# Designing a minibinder against a Fur family regulator

The starting design is an 87-residue minibinder that lays a strand and a helix against its target, a Fur family transcriptional regulator from Entomoplasmataceae. All structures and outcomes here are computed rather than measured, so real binding may differ.

Target sequence: MPKFIKEDFRYEAVINELKQNKIKLTDIRVKIIKVLLKNNHLSTQEIIEELQKNNKSINAMSVYNTIDLFLKKHIIFSNTFDGKNIGYELSSLKSIHIKCDSCYSVDHVSEELEKLWDIKNFESLVDNKNAKIEHVKIEIHVTCKNCRLNSN

Starting binder: GRRFRLDLRIHVDVSPDPDDPDKLVVRIRYEFDLEFDDDDDGSSTKVTIPVEFTFNRKTFSWSSVFEAIKSSLKNALPIVRRVLRFL

The predicted pose of the binder on its target:
Amino acid sequence: MPKFIKEDFRYEAVINELKQNKIKLTDIRVKIIKVLLKNNHLSTQEIIEELQKNNKSINAMSVYNTIDLFLKKHIIFSNTFDGKNIGYELSSLKSIHIKCDSCYSVDHVSEELEKLWDIKNFESLVDNKNAKIEHVKIEIHVTCKNCRLNSN
Amino acid sequence: GRRFRLDLRIHVDVSPDPDDPDKLVVRIRYEFDLEFDDDDDGSSTKVTIPVEFTFNRKTFSWSSVFEAIKSSLKNALPIVRRVLRFL
Repeated sequence: MPKFIKEDFRYEAVINELKQNKIKLTDIRVKIIKVLLKNNHLSTQEIIEELQKNNKSINAMSVYNTIDLFLKKHIIFSNTFDGKNIGYELSSLKSIHIKCDSCYSVDHVSEELEKLWDIKNFESLVDNKNAKIEHVKIEIHVTCKNCRLNSN
Repeated sequence: GRRFRLDLRIHVDVSPDPDDPDKLVVRIRYEFDLEFDDDDDGSSTKVTIPVEFTFNRKTFSWSSVFEAIKSSLKNALPIVRRVLRFL
């Protein structure tokens, strides 16, 4: 599936998640989602900078407030993919990331590999605890084949 | 009731076996960051579970590593569940 068509489908899925959580679709909220669909793992300042490329009057406080709302409602999550700074990404309970710690490339587990991993097995951790799973975030940290073989 | 969050980091290191040049040692470290909260209180803990496998260098593949991760993760979950009894 072409990358830009996949991004359009993911946009509709995120918008539907906002509607299900009764989050009003304001202009700033939609713009932040579009920035994060195009550029994952952005800091708050990087999000502001991206928005300001098209509208220099963007209110930074509105961006901070939106990030806080999206974190609270699990629309986004924080991550340290670059090993240094906290960046934000659109959330997915179904997403498993593979990160190379040497070259910092990131890949997503294919749909076939996700089927081999039954994420519902984590529900057994809480089935006797009267608790709901809010999220499961899985990161696999490796040195990819190219980095390992080339550095040896 | 209570809300549960799991951040799982799976660190995979592949290195030569110092005692056998035909072998690779794959060390997997599971880091479970476990968090419960409710209206009045939150609790969290981190559980680290190391696992080690030896692979033949000639037959090594990342699909074999993923199968080892899947199998050893399944065995790690009961350990994590025991820790969660204290939260």

The binder's first strand pairs, backbone to backbone, with the target segment from Lys132 to His141. Alongside it, the binder's helix covers a hydrophobic surface that includes target Leu116, Trp117, Phe122 and Leu125. Substitutions are always in the binder, and residues numbered above 87 are always the target's.

## The helix near target Leu116 and Trp117

Variant 1. What does W62M/E67R/K70G, all in the helix, do to the starting design?

Result: It is predicted to improve binding and becomes the running best. Met62 only grazes target Val142, where tryptophan packed, and Arg67 just reaches Glu112. Gly70 gives up lysine's packing and hydrogen bond with Leu116, while binder Phe66 gains contact with Ile140. Less bulk may let the helix settle differently, though no substitution is isolated.

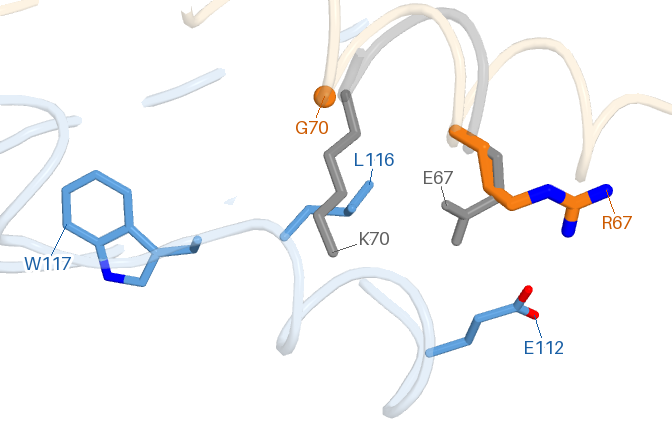
K70G and E67R near target Glu112, Leu116 and Trp117, with old side chains gray, new ones orange and target residues blue. Only one of the repeated predictions is pictured each time, with dashes for its possible hydrogen bonds; the text goes by what most predictions agree on, which may be fewer bonds.

Variant 2. How does S63R/F66L/L87Q compare with the running best?

Result: Predicted binding is about the same, so the variant is set aside. Leu66 keeps phenylalanine's contacts with target Ile98, Leu113 and Ile140, suggesting that this patch does not require a ring. Neither Arg63 nor Gln87 steadily touches the target.

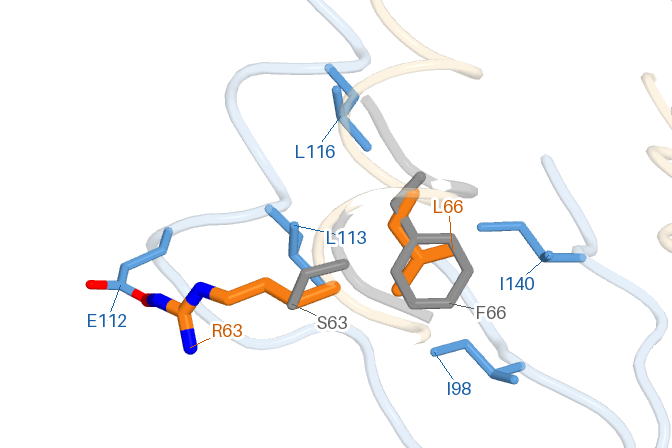
F66L and S63R with target Ile98, Leu113 and Ile140.

Variant 3. What follows from H11P/S71E/L73Y?

Result: The set is predicted to strengthen binding and is carried forward. Leu73 touched target Phe122; Tyr73 also lies against Trp117 and hydrogen-bonds to Asn121 and the Asp118 backbone. A ring tipped with a hydroxyl plausibly suits this hydrophobic site with its polar rim. Meanwhile, Glu71 gains contact with Leu116, and Pro11 largely withdraws from His141.

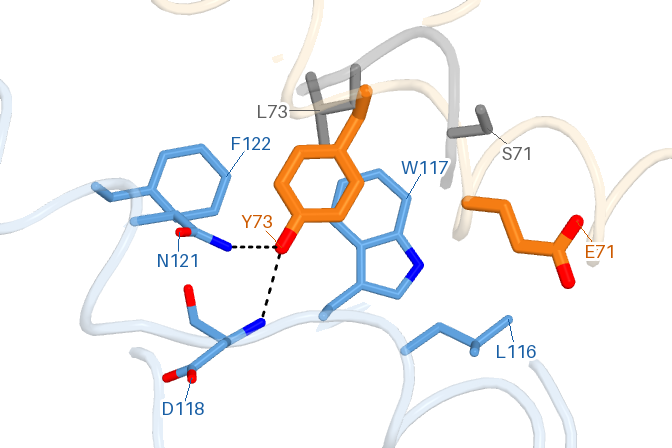
L73Y and S71E with target Leu116, Trp117, Asp118, Asn121 and Phe122.

## The paired strand and its neighboring helix

Variant 4. How does the binder respond to F4M/L8E/Y73E?

Result: These substitutions are predicted to impair binding severely and are dropped. The binder can no longer be placed reliably. Leu8 and Tyr73 both lay against target Trp117, so glutamates there would probably bury charge in a hydrophobic region.

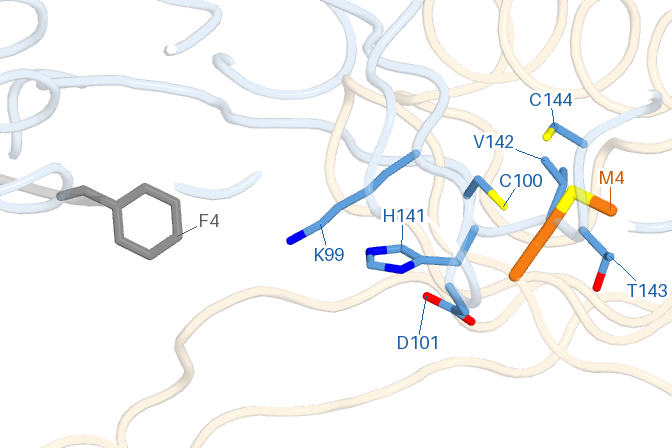
F4M, laid onto the earlier design's pose, with target Lys99, Cys100, His141 and Val142.

Variant 5. What is the effect of S63D/E71Q/V80A along the helix?

Result: The variant is predicted to improve binding and becomes the running best. Gln71 rests on target Leu116 as glutamate did, position 63 still only brushes Leu113, and Ala80 loses most of valine's contact with Leu125. Binder Phe4 gains packing elsewhere, but the local contacts do not explain the improvement.

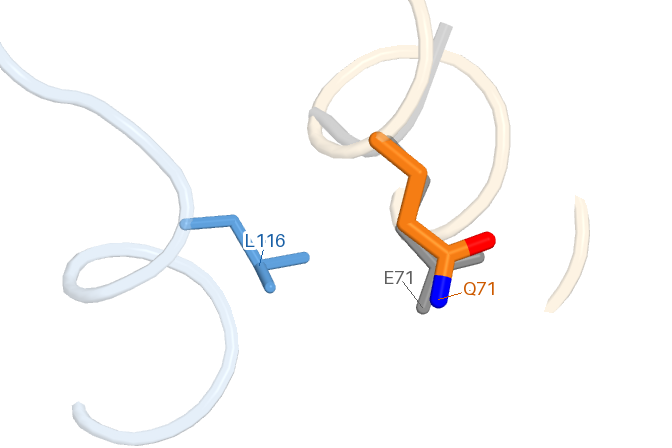
E71Q beside target Leu116.

Variant 6. What happens with R3D/I10M/I69W?

Result: The combination is predicted to weaken binding greatly, leaving no dependable placement, and is discarded. Arg3 formed a salt bridge with target Glu134, which aspartate would tend to repel. Ile10 and Ile69 both met Ile140, where longer or bulkier side chains may not fit.

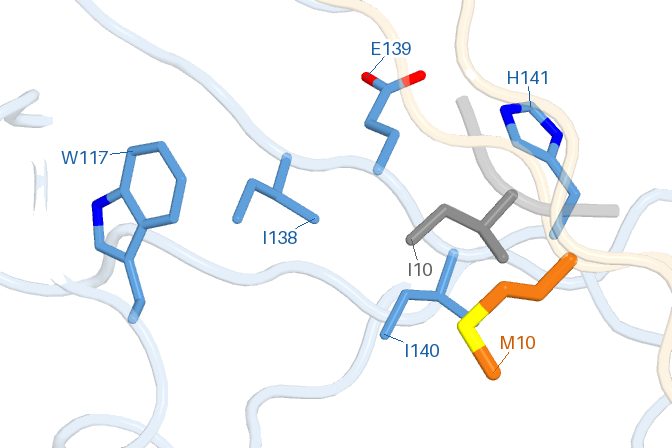
I10M with target Trp117 and Ile138 through His141.

Variant 7. How does F4Q/D7E/F66E fare?

Result: It is predicted to impair binding sharply and is not kept. Its bound arrangement is uncertain. Phe66 covered target Ile98, Ile140 and Val142, probably a poor setting for a carboxylate. Gln4 also brings polarity to a position that faced Val126 and Ile133.

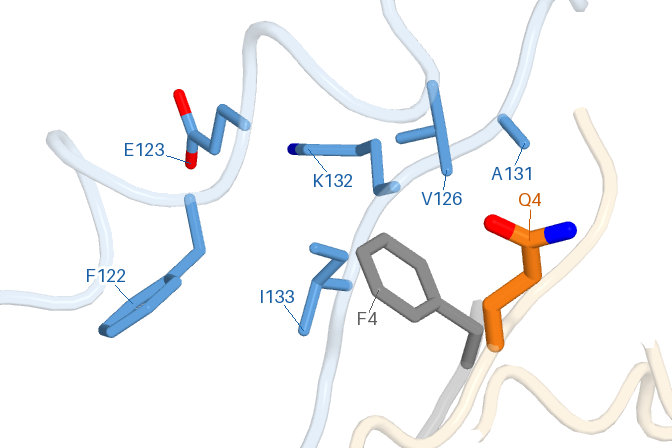
F4Q with target Glu123, Val126, Ala131 and Ile133.

Variant 8. What does F4A/R9I/V12I, all in the first strand, do?

Result: Predicted binding hardly changes, and the running best stays. Ala4 loses most of the ring's packing but keeps contact with target Ile133 and the backbone hydrogen bonds to Lys132 and Glu134. Ile9 adds contact with Glu139, and position 12 shifts from Val142 to Ile140. Either the ring is dispensable or the isoleucines, which favor strands, compensate.

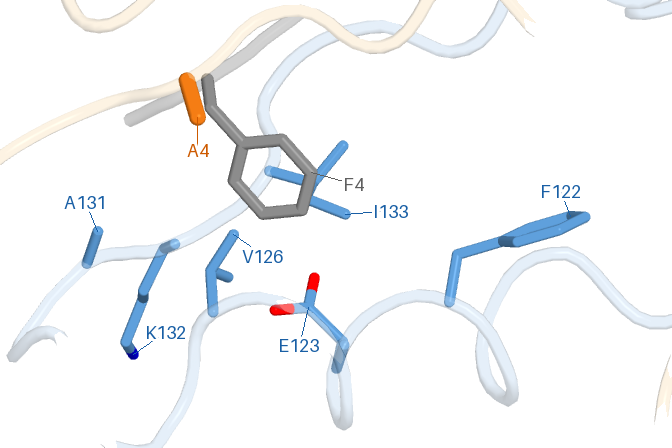
F4A with target Val126, Lys132 and Ile133.

## The interface core and its edges

Variant 9. What comes of S15E/M62W/Y73L?

Result: This set is predicted to weaken binding and is left behind. Leu73 still touches target Trp117 and Phe122 but cannot make tyrosine's hydrogen bonds to Asp118 and Asn121. That loss is a plausible cause, although Trp62 also returns to Val142. Position 15 remains off the interface.

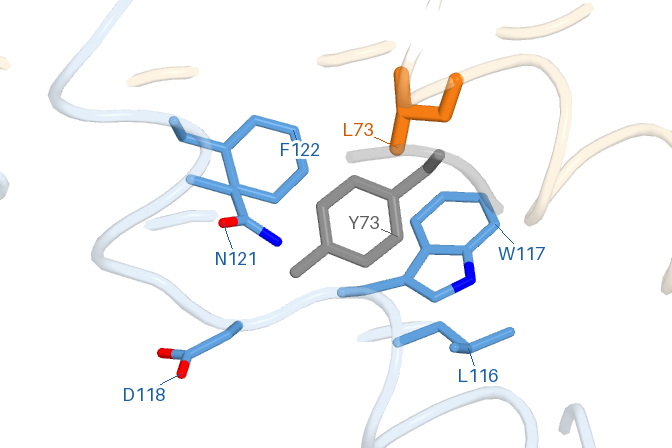
Y73L with target Trp117, Asp118, Asn121 and Phe122.

Variant 10. How does I10F/L34E/R67L affect binding?

Result: It is predicted to impair binding heavily and is dropped, with no trustworthy complex to inspect. Phe10 may crowd target Ile140, Glu34 puts charge where leucine met Leu125, and Leu67 cannot keep arginine's salt bridge to Glu112. Any of these could contribute.

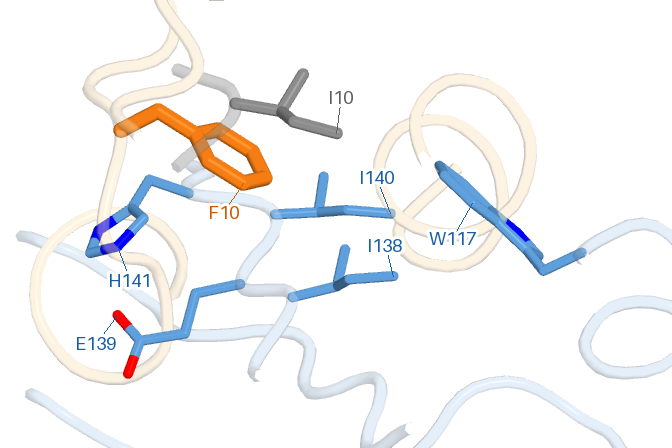
I10F, laid onto the earlier design's pose, with target Trp117 and Ile138 through His141.

Variant 11. What does D63L/Y73G/R85K do in the helix?

Result: The substitutions are predicted to weaken binding drastically and are not retained. The binder's position is unresolved. Gly73 removes the side chain that spanned target Trp117 and Phe122, and may also destabilize the helix. Lys85 conserves the charge that faced Asp127, making it a less likely cause.

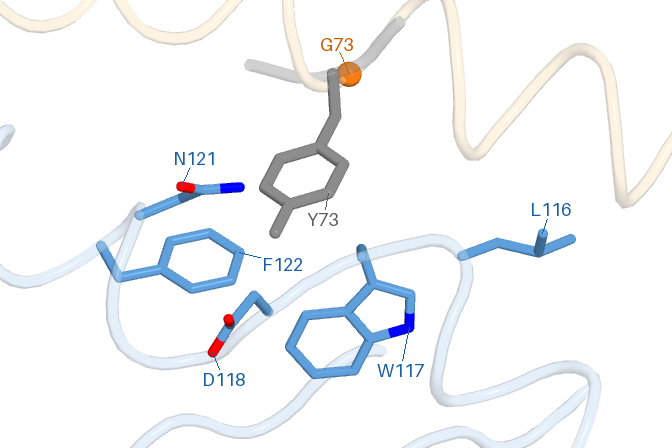
Y73G with target Trp117, Asp118, Asn121 and Phe122.

Variant 12. How does R2M/R5N/L77S compare?

Result: It is predicted to impair binding, so the running best stands. Met2 keeps the backbone pairing and removes a like charge near target Lys129. However, Asn5 loses arginine's contacts with target His74, and Ser77 barely reaches Leu125, where leucine also covered Asn121 and Phe122. The lost packing probably outweighs any relief from repulsion.

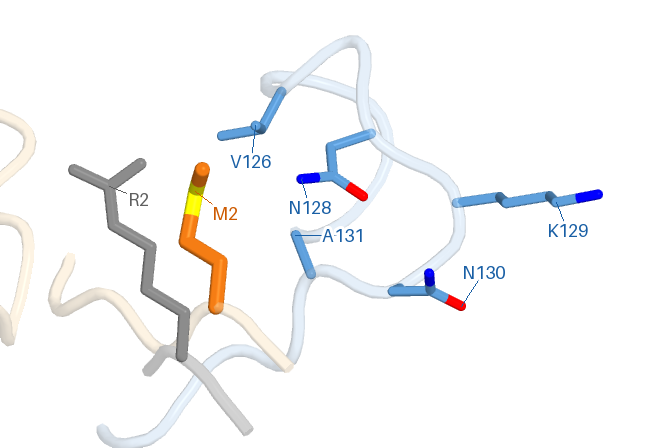
R2M with target Val126, Lys129, Asn130 and Ala131.

Variant 13. What about R2M/R81L/L84P?

Result: This variant is predicted to weaken binding and is set aside. Leu81 keeps contact with target Leu125 but forfeits arginine's salt bridge to Asp127 and hydrogen bond to the Ser124 backbone. Pro84 loses Leu125 and may distort the helix's end. Met2 behaves as before, and its own effect remains unknown.

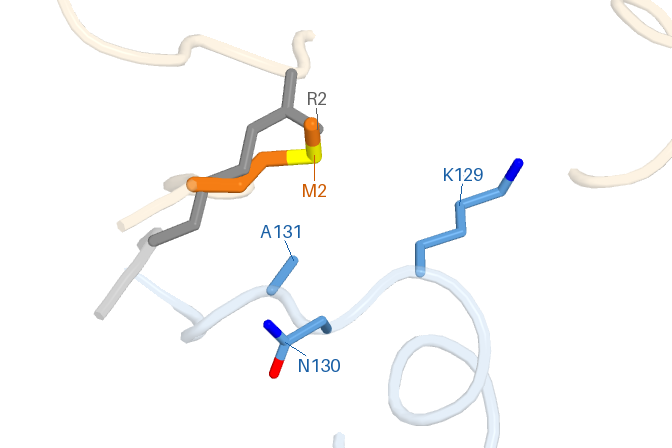
R2M with target Lys129, Asn130 and Ala131.

## The surface around target Trp117, Phe122 and Val126

Variant 14. What follows from F4L/R67A/I69F?

Result: The set is predicted to impair binding greatly and is discarded. Ala67 loses the salt bridge to target Glu112, and Phe69 meets Leu113 instead of Trp117 and Ile140. Leu4 retains Val126 and Ile133. Since an earlier variant tolerates alanine at position 4, the helix substitutions are the likelier cause.

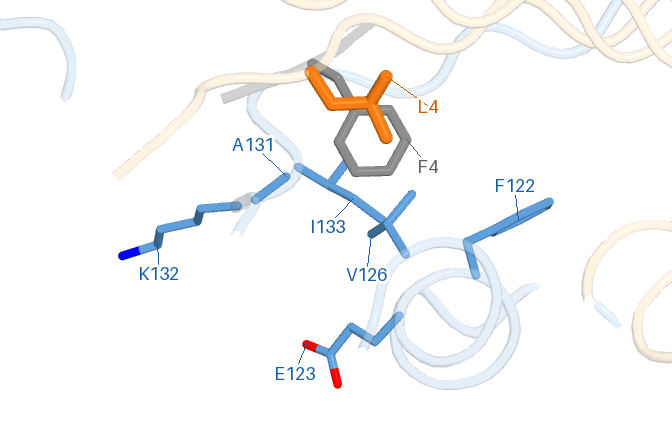
F4L with target Glu123, Val126, Ala131 and Ile133.

Variant 15. How does the binder respond to R2A/I10Y/F66M?

Result: The change is predicted to weaken binding severely, gives no reliable placement and is dropped. Methionine, phenylalanine and tyrosine at position 10 now all accompany this outcome. Compact, branched isoleucine may best fit beside target Ile140, though each replacement comes with other substitutions.

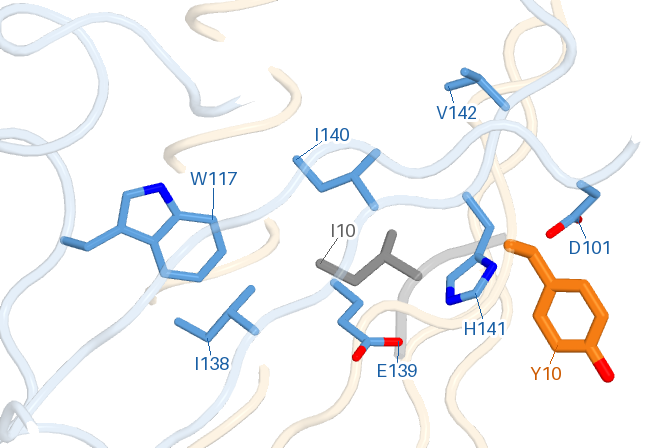
I10Y, laid onto the earlier design's pose, with target Asp101, Trp117 and Ile138 through Val142.

Variant 16. What is the effect of F36H/Y73S/L77M?

Result: It is predicted to impair binding sharply and is not kept. Ser73 touches target Trp117 but loses Phe122 and tyrosine's hydrogen bonds. In the second strand, His36 lets go of Val126, Lys129 and Ala131. Met77 preserves leucine's partners, so the contacts point toward the other substitutions.

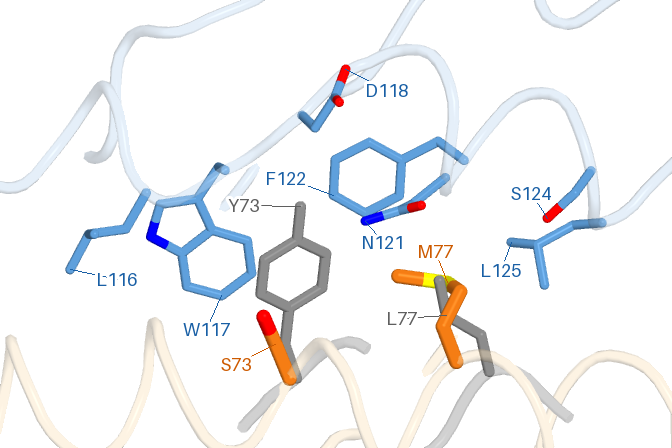
L77M and Y73S with target Trp117, Asn121, Phe122 and Leu125.

Variant 17. How does G70M/Y73R/R81Y fare?

Result: These substitutions are predicted to weaken binding greatly, leaving the running best in place. Met70 adds packing against target Ile96, Leu116, Trp117 and Ile140. Yet Arg73 trades Asp118, Asn121 and Phe122 for Leu116, and Tyr81 loses the polar links to Ser124 and Asp127. The added packing apparently cannot replace those interactions, and may itself displace the helix.

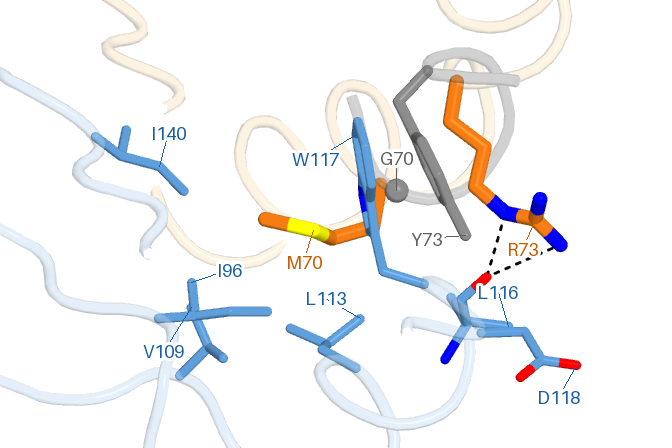
Y73R and G70M with target Ile96, Leu116, Trp117 and Ile140.

Variant 18. What happens with L6F/S61P/Q71S?

Result: The variant is predicted to impair binding heavily and is rejected, with no well-defined complex. Leu6 sat against target Phe122 and Val136, where a ring may be too large. Pro61 could also alter the loop before the helix, and Ser71 may fall short of Leu116.

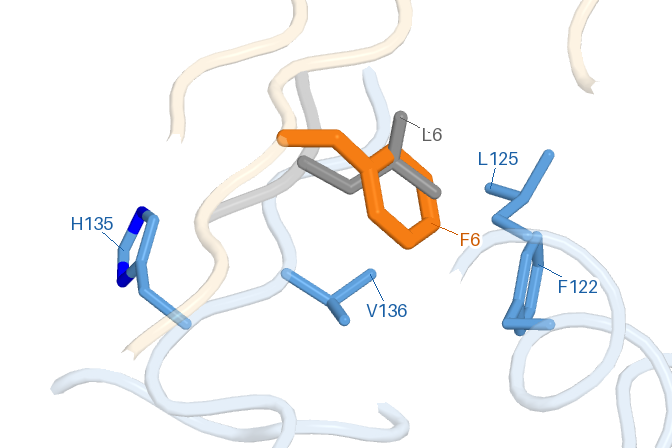
L6F with target Phe122, Leu125, His135 and Val136.

Variant 19. What does R3M/F36Y/R85K do?

Result: Predicted binding is essentially unchanged, and the variant is not adopted. Met3 touches target Lys132 and Glu134 without arginine's salt bridge, Lys85 loses the bridge to Asp127, and Tyr36 has no stable target contact. These peripheral interactions seem dispensable, which points further toward Ser73 as the problem in variant 16.

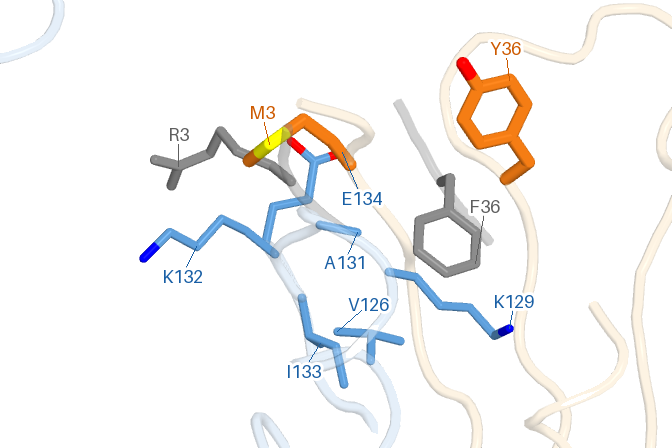
R3M and F36Y with target Val126, Lys129, Lys132 and Glu134.

## The whole interface

The overall best is variant 5, predicted to bind far better than the starting design. It carries H11P/W62M/S63D/E67R/K70G/S71Q/L73Y/V80A, and its interface is modelled with confidence.

Final binder: GRRFRLDLRIPVDVSPDPDDPDKLVVRIRYEFDLEFDDDDDGSSTKVTIPVEFTFNRKTFSMDSVFRAIGQSYKNALPIARRVLRFL

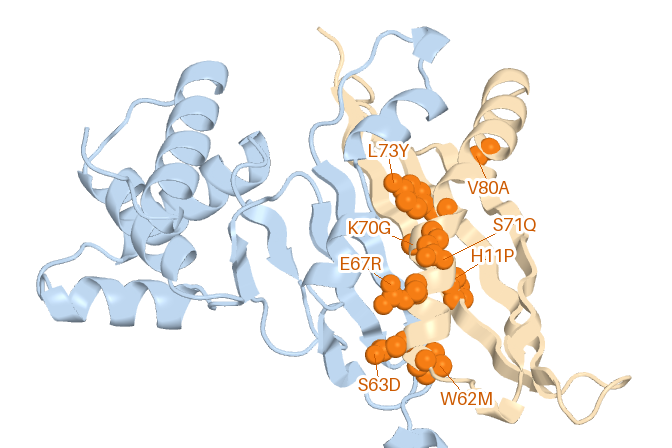
The final complex, with the target pale blue, the binder pale orange and side chains that differ from the start as orange spheres.

The predictions favor a binder strand paired with target Lys132 through His141, presenting moderately sized aliphatic side chains at Leu6, Leu8 and Ile10. On the binder's helix, they most consistently favor Tyr73, which combines packing against target Trp117 and Phe122 with hydrogen bonds to Asp118 and Asn121. Phenylalanine or leucine at 66, together with Ile69 and Leu77, completes the hydrophobic face, flanked by Arg67 and Arg81 pairing with target Glu112 and Asp127. Binder positions 3, 4, 36 and 85 appear more forgiving.

The predictions disfavor charge within the hydrophobic face, aromatic bulk at binder positions 6, 10 and 69, and small side chains at 73 and 77. Because the substitutions come in groups, each of these preferences is an inference from the pattern across variants.